The target was a winged helix-turn-helix domain-containing protein from Shewanella.

Target sequence: MVDFKEGNVLILVDMKSGLVKFELSNSNLVFDRPCRLGRNELLLLITLFENLDIPLSRIELIKLCWEKKFVTDNTLSVSVSKLRKLLSIIDCHDDLKTINCYGYMLAPEVANYQKVTTDKVDLLVISKV

Starting nanobody, numbered sequentially along the chain: QVQLVESGGGSAQPGGSLRLSCAVSGSISSDSVIGWFRQAPGKQRELVARIDASNGDINYADSVKGRFTISRDNGWNTVYLQSNSLKPEDSAVYYCNVVDIYLGGIRVYLYWGQGTQVTVSS

Modelled complex:
């Protein structure tokens, strides 16, 4: 059984489908049970990543990620919790910060977030530094 | 197994030039993305330039566009960053990075070099 706390795990997010894979760095190991982010969680992650170190208001996040649907404040906070749970696999959930009385920010302190787009892939690669 | 070793860092005057090299030991796939990142004290590591091995596409950060040029040798044994018209804000540790991609993204391997310091006097 692979120890996720060693900091060798990559989180790979397919930016089109939201499919999430976990790989042990520099290894052939791939976990059998990939998960998938829902459309709104994927849009939330992408929005936060595209605005690294910039606080985004709850109103702005709801508009960007939940277009035509009425959304309660609880819906956003649940989606943030789901993203934090994903990031906690490599112990980097604190990078997704609550900005009190305002909204949220992705502020990389313990992980590296890099977008890799080629003709064959469109990935967000998350790794502990 | 891929290993990356940067060289060519050092001190420069404003307006000067440095050529950084990244020696790539081992084989990378034809779908790899190779690039340069930099990190100044108190800042996050940021993309400087990258090249897509599959088609040769090159991307630059806006802050270096027109001043920096990424290139490579024919065998992808060395990747270069020609850094011209240097400014004090270019001072950082520069890191070589490879994202080695197999099977259309089914397998991904991430490699970083140890970094080389670039210091441009103010």
């Amino acid at each position: 059984m692979v120890d996720f706390k060693e900091g060798n795990v990559l989180i790979l997010v397919d930016m089109k489908s939201g499919l999430v894979k976990f790989e042990l760095s520099n290894s052939n190991l791939v976990f059998d049970r990939p998960c998938r982010l829902g459309r709104n969680e994927l849009l939330l992650l992408i929005t936060l990543f595209e605005n690294l170190d910039i606080p985004l208001s709850r109103i702005e996040l709801i508009k960007l990620c939940w277009e035509k649907k009425f959304v309660t404040d609880n819906t956003l906070s649940v989606s943030v919790s789901k993203l934090r749970k994903l990031l906690s696999i490599i112990d980097c959930h604190d990078d997704l910060k609550t900005i009190n009385c305002y909204g949220y920010m992705l502020a990389p302190e313990v992980a590296n977030y890099q977008k890799v787009t080629t003709d064959k892939v469109d990935l967000l690669v998350i790794s502990k530094v | 197994q891929v290993q990356l070793v940067e060289s060519g860092g050092g001190s420069a005057q404003p307006g000067g030039s440095l050529r950084l090299s990244c020696a790539v030991s081992g084989s990378i796939s034809s779908d790899s993305v190779i690039g340069w990142f930099r990190q100044a004290p108190g800042k996050q590591r940021e993309l400087v330039a990258r090249i897509d091995a599959s088609n040769g596409d090159i991307n630059y950060a806006d802050s270096v566009k027109g001043r920096f040029t990424i290139s490579r040798d024919n065998g992808w044994n060395t990747v270069y960053l020609q850094s011209n018209s240097l400014k004090p804000e270019d001072s950082a540790v520069y890191y070589c990075n490879v994202v080695d991609i197999y099977l259309g993204g089914i397998r991904v391997y991430l490699y970083w070099g140890q970094g080389t310091q670039v210091t441009v006097s103010s």

All structures and binding effects described here were predicted from computer models of the interface, and none was measured.

## Step 1: CDR2 and the base of CDR3

The starting design was the first template, receiving R50L, N55A and N97Y. Arg50 had hydrogen-bonded to the backbone of target Lys115, Asn55 to target Asp119, and Asn97 to target Gln114. The prediction flagged a large loss of affinity. No reliable pose emerged, plausibly because leucine and alanine side chains cannot hydrogen-bond and tyrosine is much bulkier than asparagine.

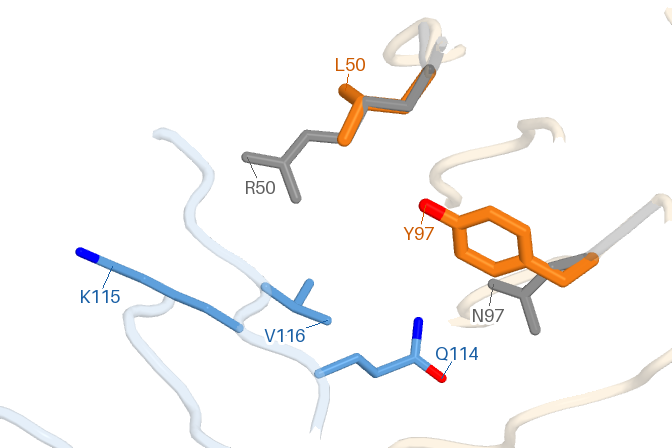
R50L and N97Y on the template's pose near target Gln114, Lys115 and Val116, with old side chains gray, new ones orange and target residues blue. These views use one predicted model apiece and draw its polar contacts as dashes; the description keeps to bonds found in a majority of the models.

## Step 2: Positions 55, 108 and 109

N55T, V108A and Y109G came next. Asn55 had bonded to target Asp119 and Tyr109 to target Asn28, while Val108 lay against target Leu12 and made a backbone hydrogen bond to Glu23. Bearing these mutations, the binder was predicted to bind far less strongly. Its placement was uncertain. Alanine and glycine may have removed packing surface and loosened this stretch of CDR3.

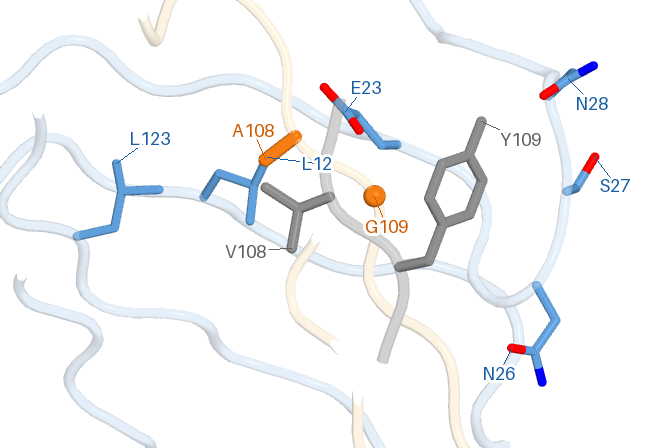
V108A and Y109G near target Leu12, Glu23 and Asn28.

## Step 3: The middle of CDR3

G104I and I106N altered peripheral residues: Gly104 had grazed target Lys120 and Val121, and Ile106 target Lys21 and Glu23. The pair left a much weaker predicted binder, with no dependable pose. Such faint contacts did not explain the loss, although the loop may have needed glycine's backbone freedom.

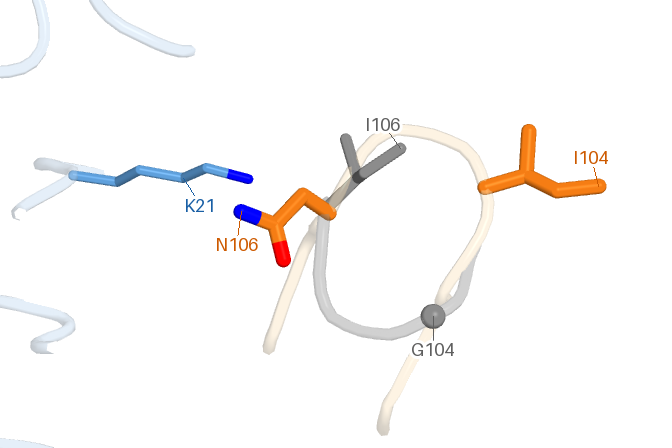
I106N and G104I on the template's pose near target Lys21.

## Step 4: Positions 106, 107 and 111

I106L, R107T and Y111L were combined. Arg107 had formed a salt bridge with target Glu23, bonded to the backbone of Ser27 and Asn28, and rested on Asn28 and Val30. Ile106 had only brushed target Lys21 and Glu23, and Tyr111 target Asn26. The predicted effect was far weaker binding. The complex could not be modelled confidently, perhaps because threonine lacks arginine's charge and reach.

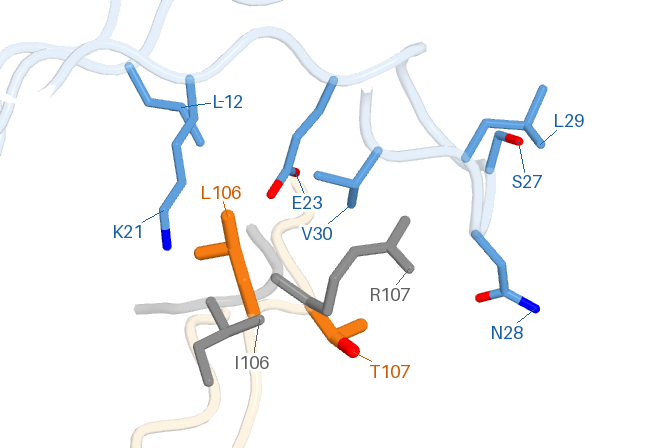
R107T and I106L on the template's pose near target Glu23, Asn28 and Val30.

## Step 5: The CDR3 tyrosines

Y109F and Y111T replaced Tyr109, hydrogen-bonded to target Asn28, and Tyr111, which skimmed target Asn26. A loss of predicted affinity was flagged. Phe109 merely grazed target Leu10, Ser25 and Ser27, and Thr111 made no steady contact. The missing hydroxyl at 109 was a plausible cause, though it was not tested separately.

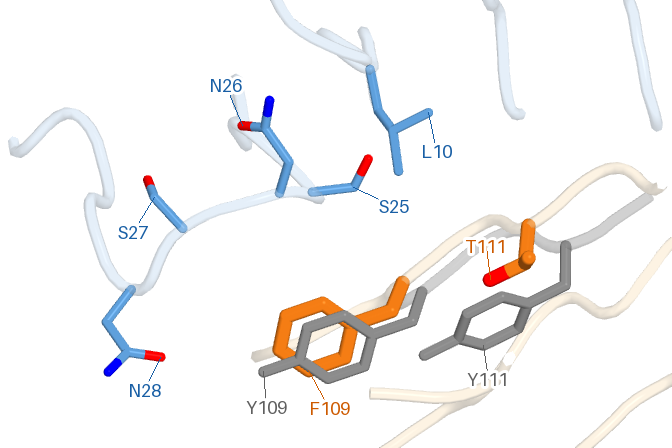
Y109F and Y111T near target Leu10, Asn26 and Asn28.

## Step 6: Positions 52, 99 and 103

D52T, V99I and L103Y were introduced together. Asp52 had rested on target Thr118 and Val99 on target Val116, whereas Leu103 had no stable partner. With these mutations, the binder was expected to bind more strongly, and it became the template.

Ile99 reached target Gln114 and Val125 as well as Val116, all on strands. Thr52 lightly touched target Thr117 and Thr118, and Tyr103 made no lasting contact. Isoleucine's extra carbon probably improved the fit against the valines, but the gain could be assigned only to the set.

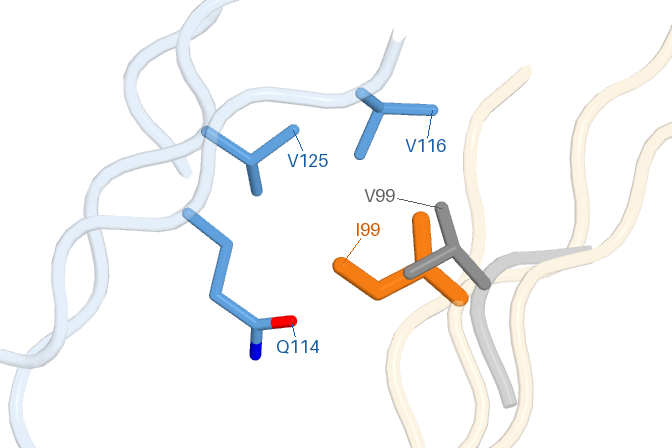
V99I near target Gln114, Val116 and Val125.

## Step 7: Positions 105 and 106

In the new template, Gly105 and Ile106 made backbone hydrogen bonds to target Lys21. The mutations G105P and I106L left a stronger predicted binder, and both were carried forward.

The Lys21 bonds disappeared, and Pro105 had no steady partner, but Leu106 packed against target Leu123. Tyr103 now hydrogen-bonded to target Thr118 and lay against Lys120 and Val121, while Ile101 lost its contact with that valine. Proline restricts the backbone and may have favored a loop shape that presented Tyr103 and Leu106 to the target.

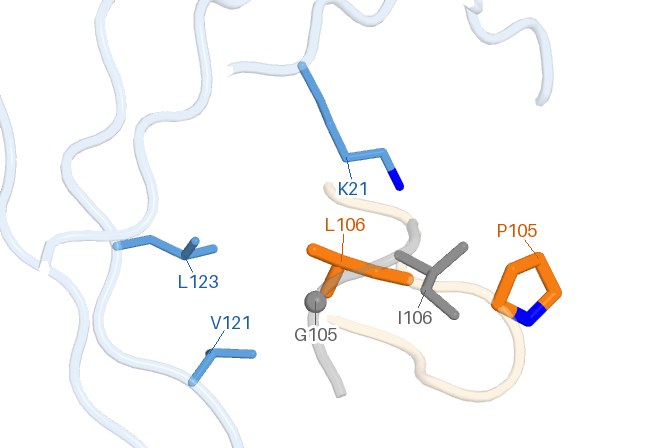
I106L and G105P near target Lys21, Val121 and Leu123.

## Step 8: Positions 50, 101 and 107

R50H, I101Q and R107W followed. Arg50 had bonded to target Gln114 and the Lys115 backbone, Ile101 had covered target Val116, and Arg107 by now packed only on target Val30. Binding was expected to become much weaker, and no trustworthy pose was found. Histidine may have been too short, glutamine too polar for a valine surface, or tryptophan too bulky.

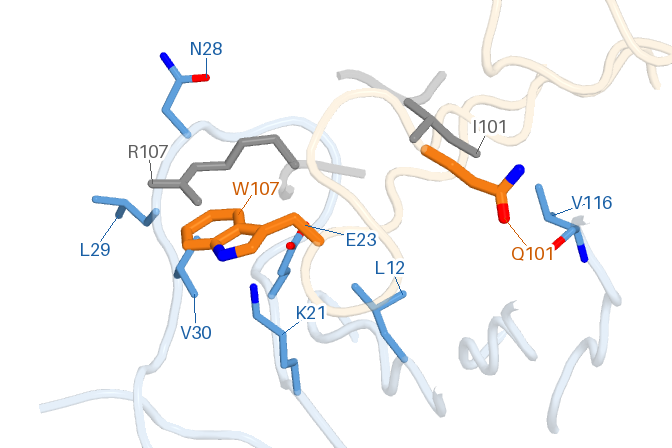
R107W and I101Q on the template's pose near target Val30 and Val116.

## Step 9: Positions 33, 50 and 110

V33I, R50M and L110N were tested next. Val33 had brushed target Val116, Arg50 had bonded to target Gln114 and Lys115, and Leu110 had sat against target Leu10. The model flagged a large drop in predicted affinity.

The binder shifted on the target. Ile33 packed on target Val116, and Asn110 kept the Leu10 contact while hydrogen-bonding to target Gln114 and Ser127, but Met50 held nothing steadily. The new contacts apparently did not compensate for the lost arginine bonds and altered pose.

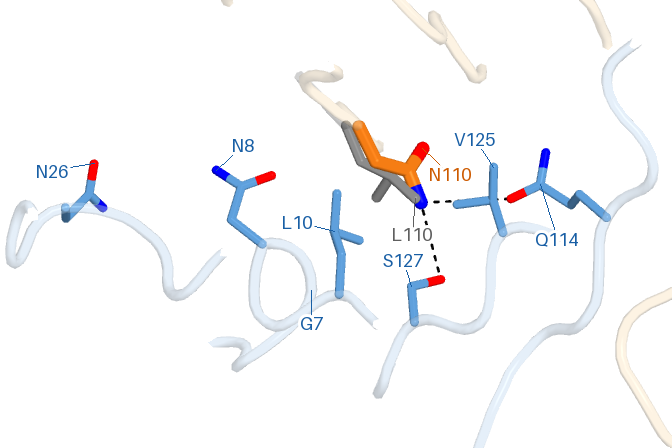
L110N near target Leu10, Gln114 and Ser127.

## Step 10: Arg50 and Leu110

R50G removed the side chain bonded to target Gln114 and Lys115, and L110F enlarged the one touching target Leu10. So modified, the binder was predicted to bind far less strongly and had no well-defined pose. Phenylalanine preserved hydrophobicity, so its shape, the loss of arginine, or both may have been responsible.

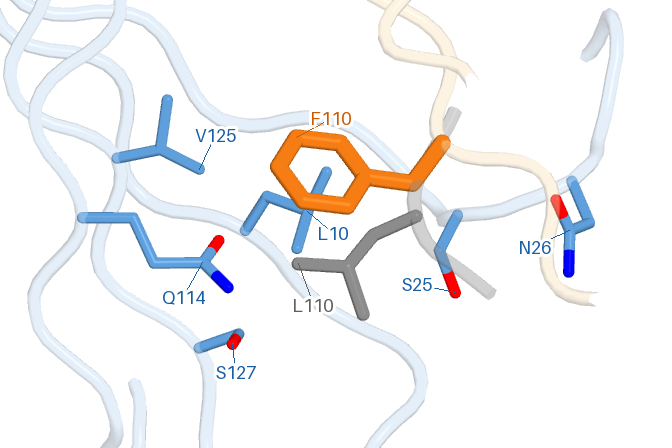
L110F near target Leu10, Val125 and Ser127.

## Step 11: Positions 103, 108 and 110

This step combined Y103Q, V108T and L110K. Tyr103 had engaged target Thr118, Lys120 and Val121; Val108, target Leu10, Leu12 and Glu23; and Leu110, target Leu10. The mutations left a far weaker binder in the prediction, without a credible pose. Placing a hydroxyl and a charge against the target's leucines was probably unfavorable.

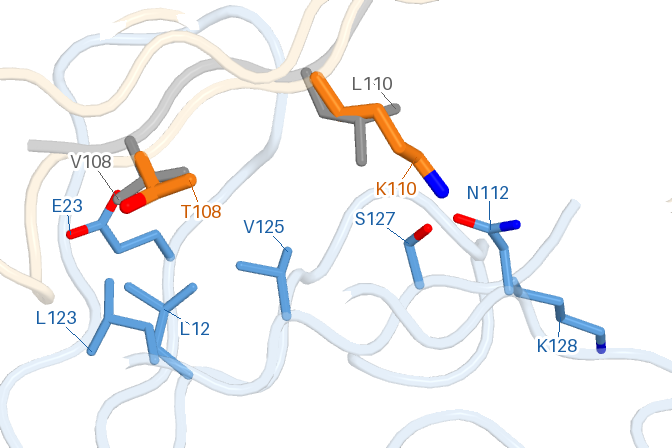
L110K and V108T on the template's pose near target Leu12, Val125 and Ser127.

## Step 12: Positions 108 to 110

V108Y, Y109L and L110V changed consecutive residues. Val108 and Leu110 had covered target Leu10, with Val108 also contacting Leu12 and Glu23. Tyr109 had lain along target Asn26 and Ser27 and bonded to Asn28. The computed result was much weaker binding, and the pose was unresolved. Since the segment remained largely hydrophobic, side-chain size and shape seemed to matter too.

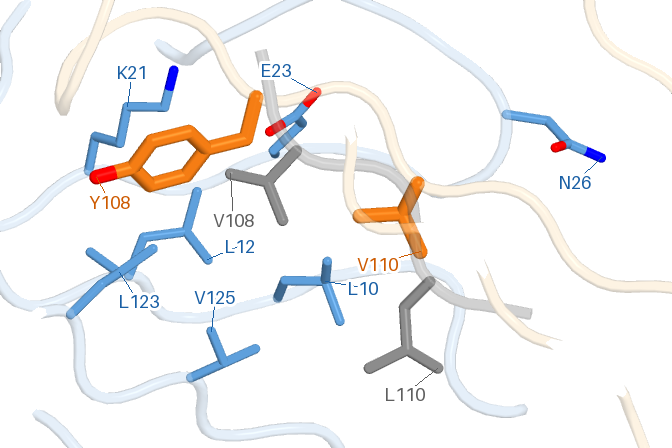
V108Y and L110V near target Leu10, Leu12 and Glu23.

## Step 13: Arg50 and Tyr103

R50Y and Y103Q replaced the arginine bonded to target Gln114 and Lys115 and the tyrosine contacting target Thr118, Lys120 and Val121. The prediction flagged reduced affinity.

Tyr50 only skimmed target Lys115, while Gln103 packed on target Lys120 and bonded to its backbone. Ile101 regained target Val121, and the binder's Asp31 formed a salt bridge with Lys120 but approached the like-charged target Asp119. That repulsion and the lost bonds may have outweighed the additions.

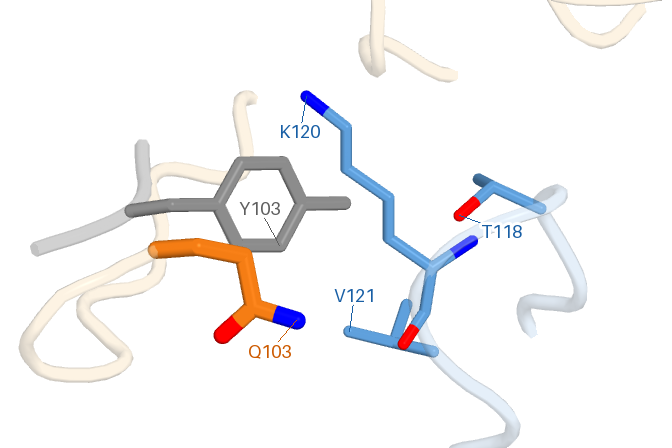
Y103Q near target Thr118, Lys120 and Val121.

## Step 14: One mutation in each CDR

I28L, D57G and Y111D were applied together. Ile28 and Asp57 had no steady target contacts, and Tyr111 had just grazed target Asn26. Carrying these mutations, the binder was predicted to bind more strongly and became the template. None of the new residues held a lasting contact, and Tyr103 lost its packing on target Val121, so the contacts did not explain the gain.

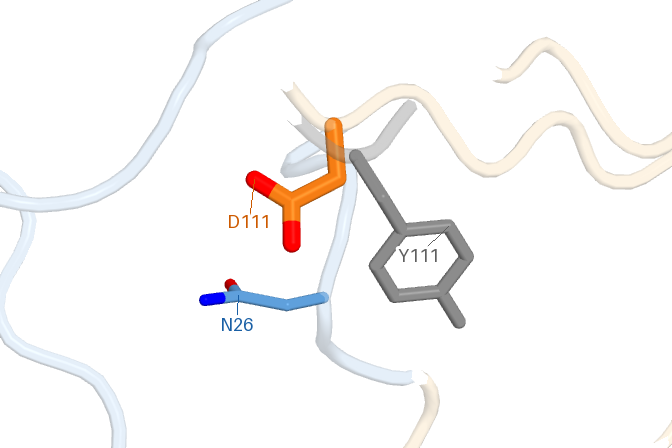
Y111D near target Asn26.

## Step 15: Arg107 and Leu110

R107G and L110D were made next. Arg107 had rested on target Val30, while Leu110 had packed on target Leu10 and Ser127 and made a backbone hydrogen bond to Ser25. The pair left a much weaker predicted binder.

The pose moved, neither new residue kept a steady contact, and framework Phe37 parted from target Gln114. Glycine offers no side chain for packing, and aspartate probably resisted burial against a leucine.

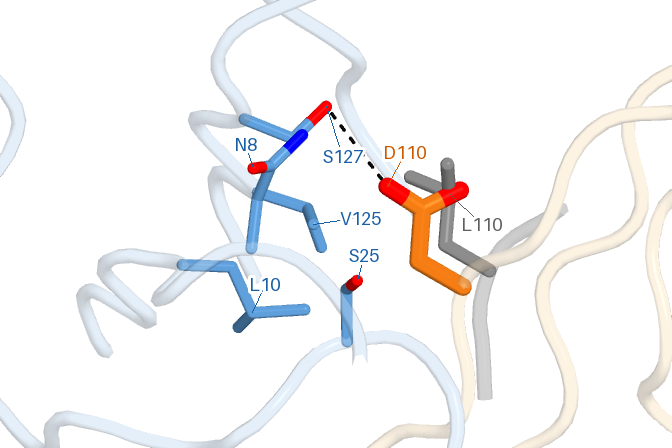
L110D near target Leu10, Ser25 and Ser127.

## Step 16: Positions 50, 99 and 106

R50A, I99F and L106I altered Arg50, bonded to target Gln114 and Lys115; Ile99, lying on target Gln114 and Val116; and Leu106, now against target Val121. The expected effect was far weaker binding, with no reliable pose. Alanine could not supply arginine's bonds, and phenylalanine may have overfilled a space that suited isoleucine.

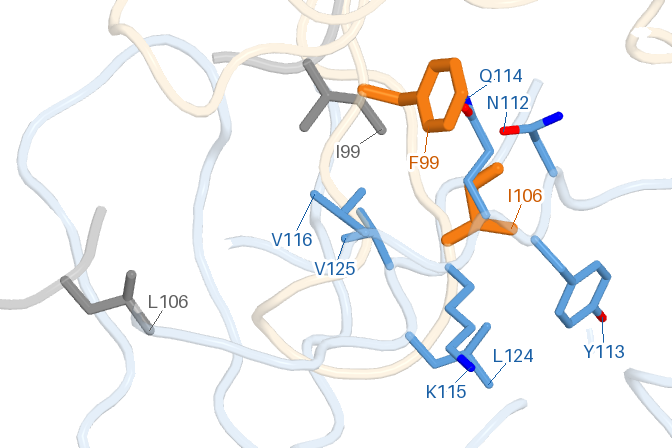
L106I and I99F on the template's pose near target Gln114, Val116 and Val125.

## Step 17: Positions 97, 107 and 110

N97V, R107D and L110Q were combined. Asn97 had hydrogen-bonded to target Gln114, Arg107 had touched target Val30, and Leu110 had contacted target Leu10, Ser25 and Ser127. A large loss of predicted affinity was flagged, and the binder could not be placed with confidence. Exchanging polar and nonpolar character at 97 and 110 probably mismatched both sites, and Asp107 may have been repelled by target Glu23.

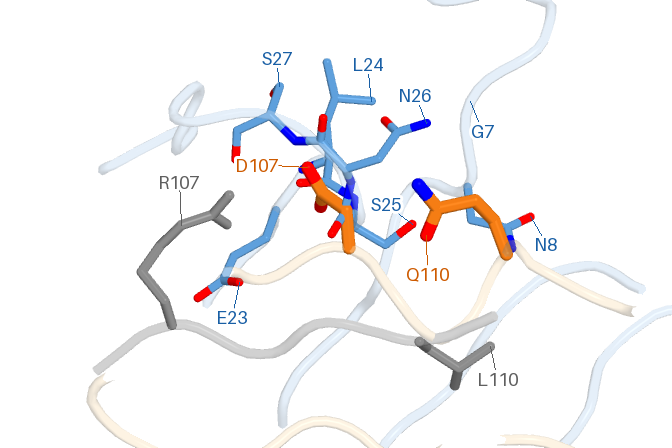
L110Q and R107D on the template's pose near target Glu23, Ser25 and Asn26.

## Step 18: Positions 103, 107 and 109

Y103F, R107D and Y109V were introduced. Tyr103 had bonded to target Thr118 and packed on Lys120, Arg107 had lain against target Val30, and Tyr109 against target Asn26. Bearing these mutations, the binder was expected to bind far less strongly, and its pose was uncertain. The missing hydroxyl at 103, reversed charge at 107 and smaller side chain at 109 could each have contributed.

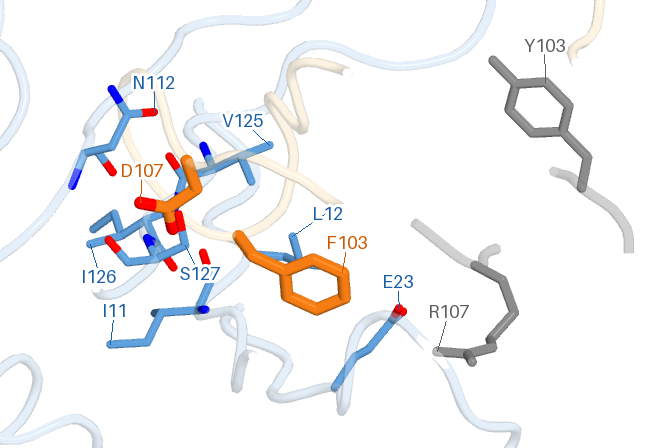
Y103F and R107D on the template's pose near target Leu12, Glu23 and Val125.

## What the predictions favored

The best design was the template from step 14, carrying I28L, D52T, D57G, V99I, L103Y, G105P, I106L and Y111D. Its interface was modelled confidently, and its predicted binding was far stronger than that of the starting nanobody.

Final sequence: QVQLVESGGGSAQPGGSLRLSCAVSGSLSSDSVIGWFRQAPGKQRELVARITASNGGINYADSVKGRFTISRDNGWNTVYLQSNSLKPEDSAVYYCNVIDIYYGPLRVYLDWGQGTQVTVSS

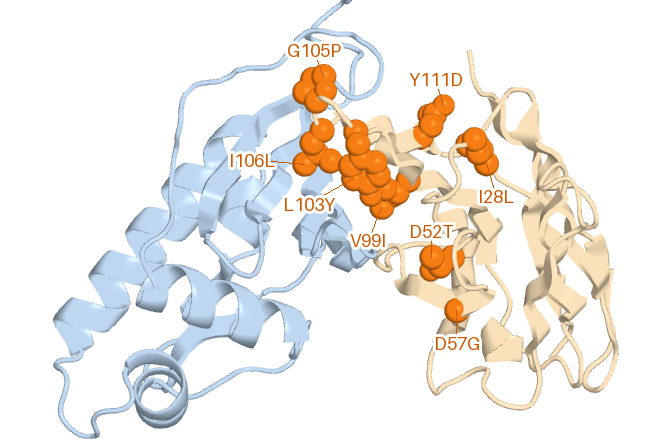
The final complex, with the target pale blue, the binder pale orange and side chains differing from the start shown as orange spheres.

Because mutations always came in groups, preferences at single positions remained inferences. The predictions favored aliphatic CDR3 side chains against the target's hydrophobic residues: Ile99 and Ile101 on Val116, Leu106 on Val121, Val108 on Leu10 and Leu12, and Leu110 on Leu10. They also favored hydrogen-bonding side chains alongside, with Arg50 and Asn97 meeting target Gln114, Arg50 reaching the target Lys115 backbone, and Tyr103 bonding to target Thr118.

Around this core, Arg107 and Tyr109 rested on target Val30 and Asn26, respectively. The framework also contributed, with Phe37 on target Gln114, Gln44 at target Asp53 and Pro108, Arg45 on target Val129, and Trp112 on target Asn112.

Every variant that replaced the binder's Arg50, Asn97, Arg107, Val108, Tyr109 or Leu110 was predicted to bind less well. The models therefore favored keeping these residues and avoiding polar or charged groups against the target's leucines, aromatic bulk at 99, 108 and 110, and an acidic residue at 107.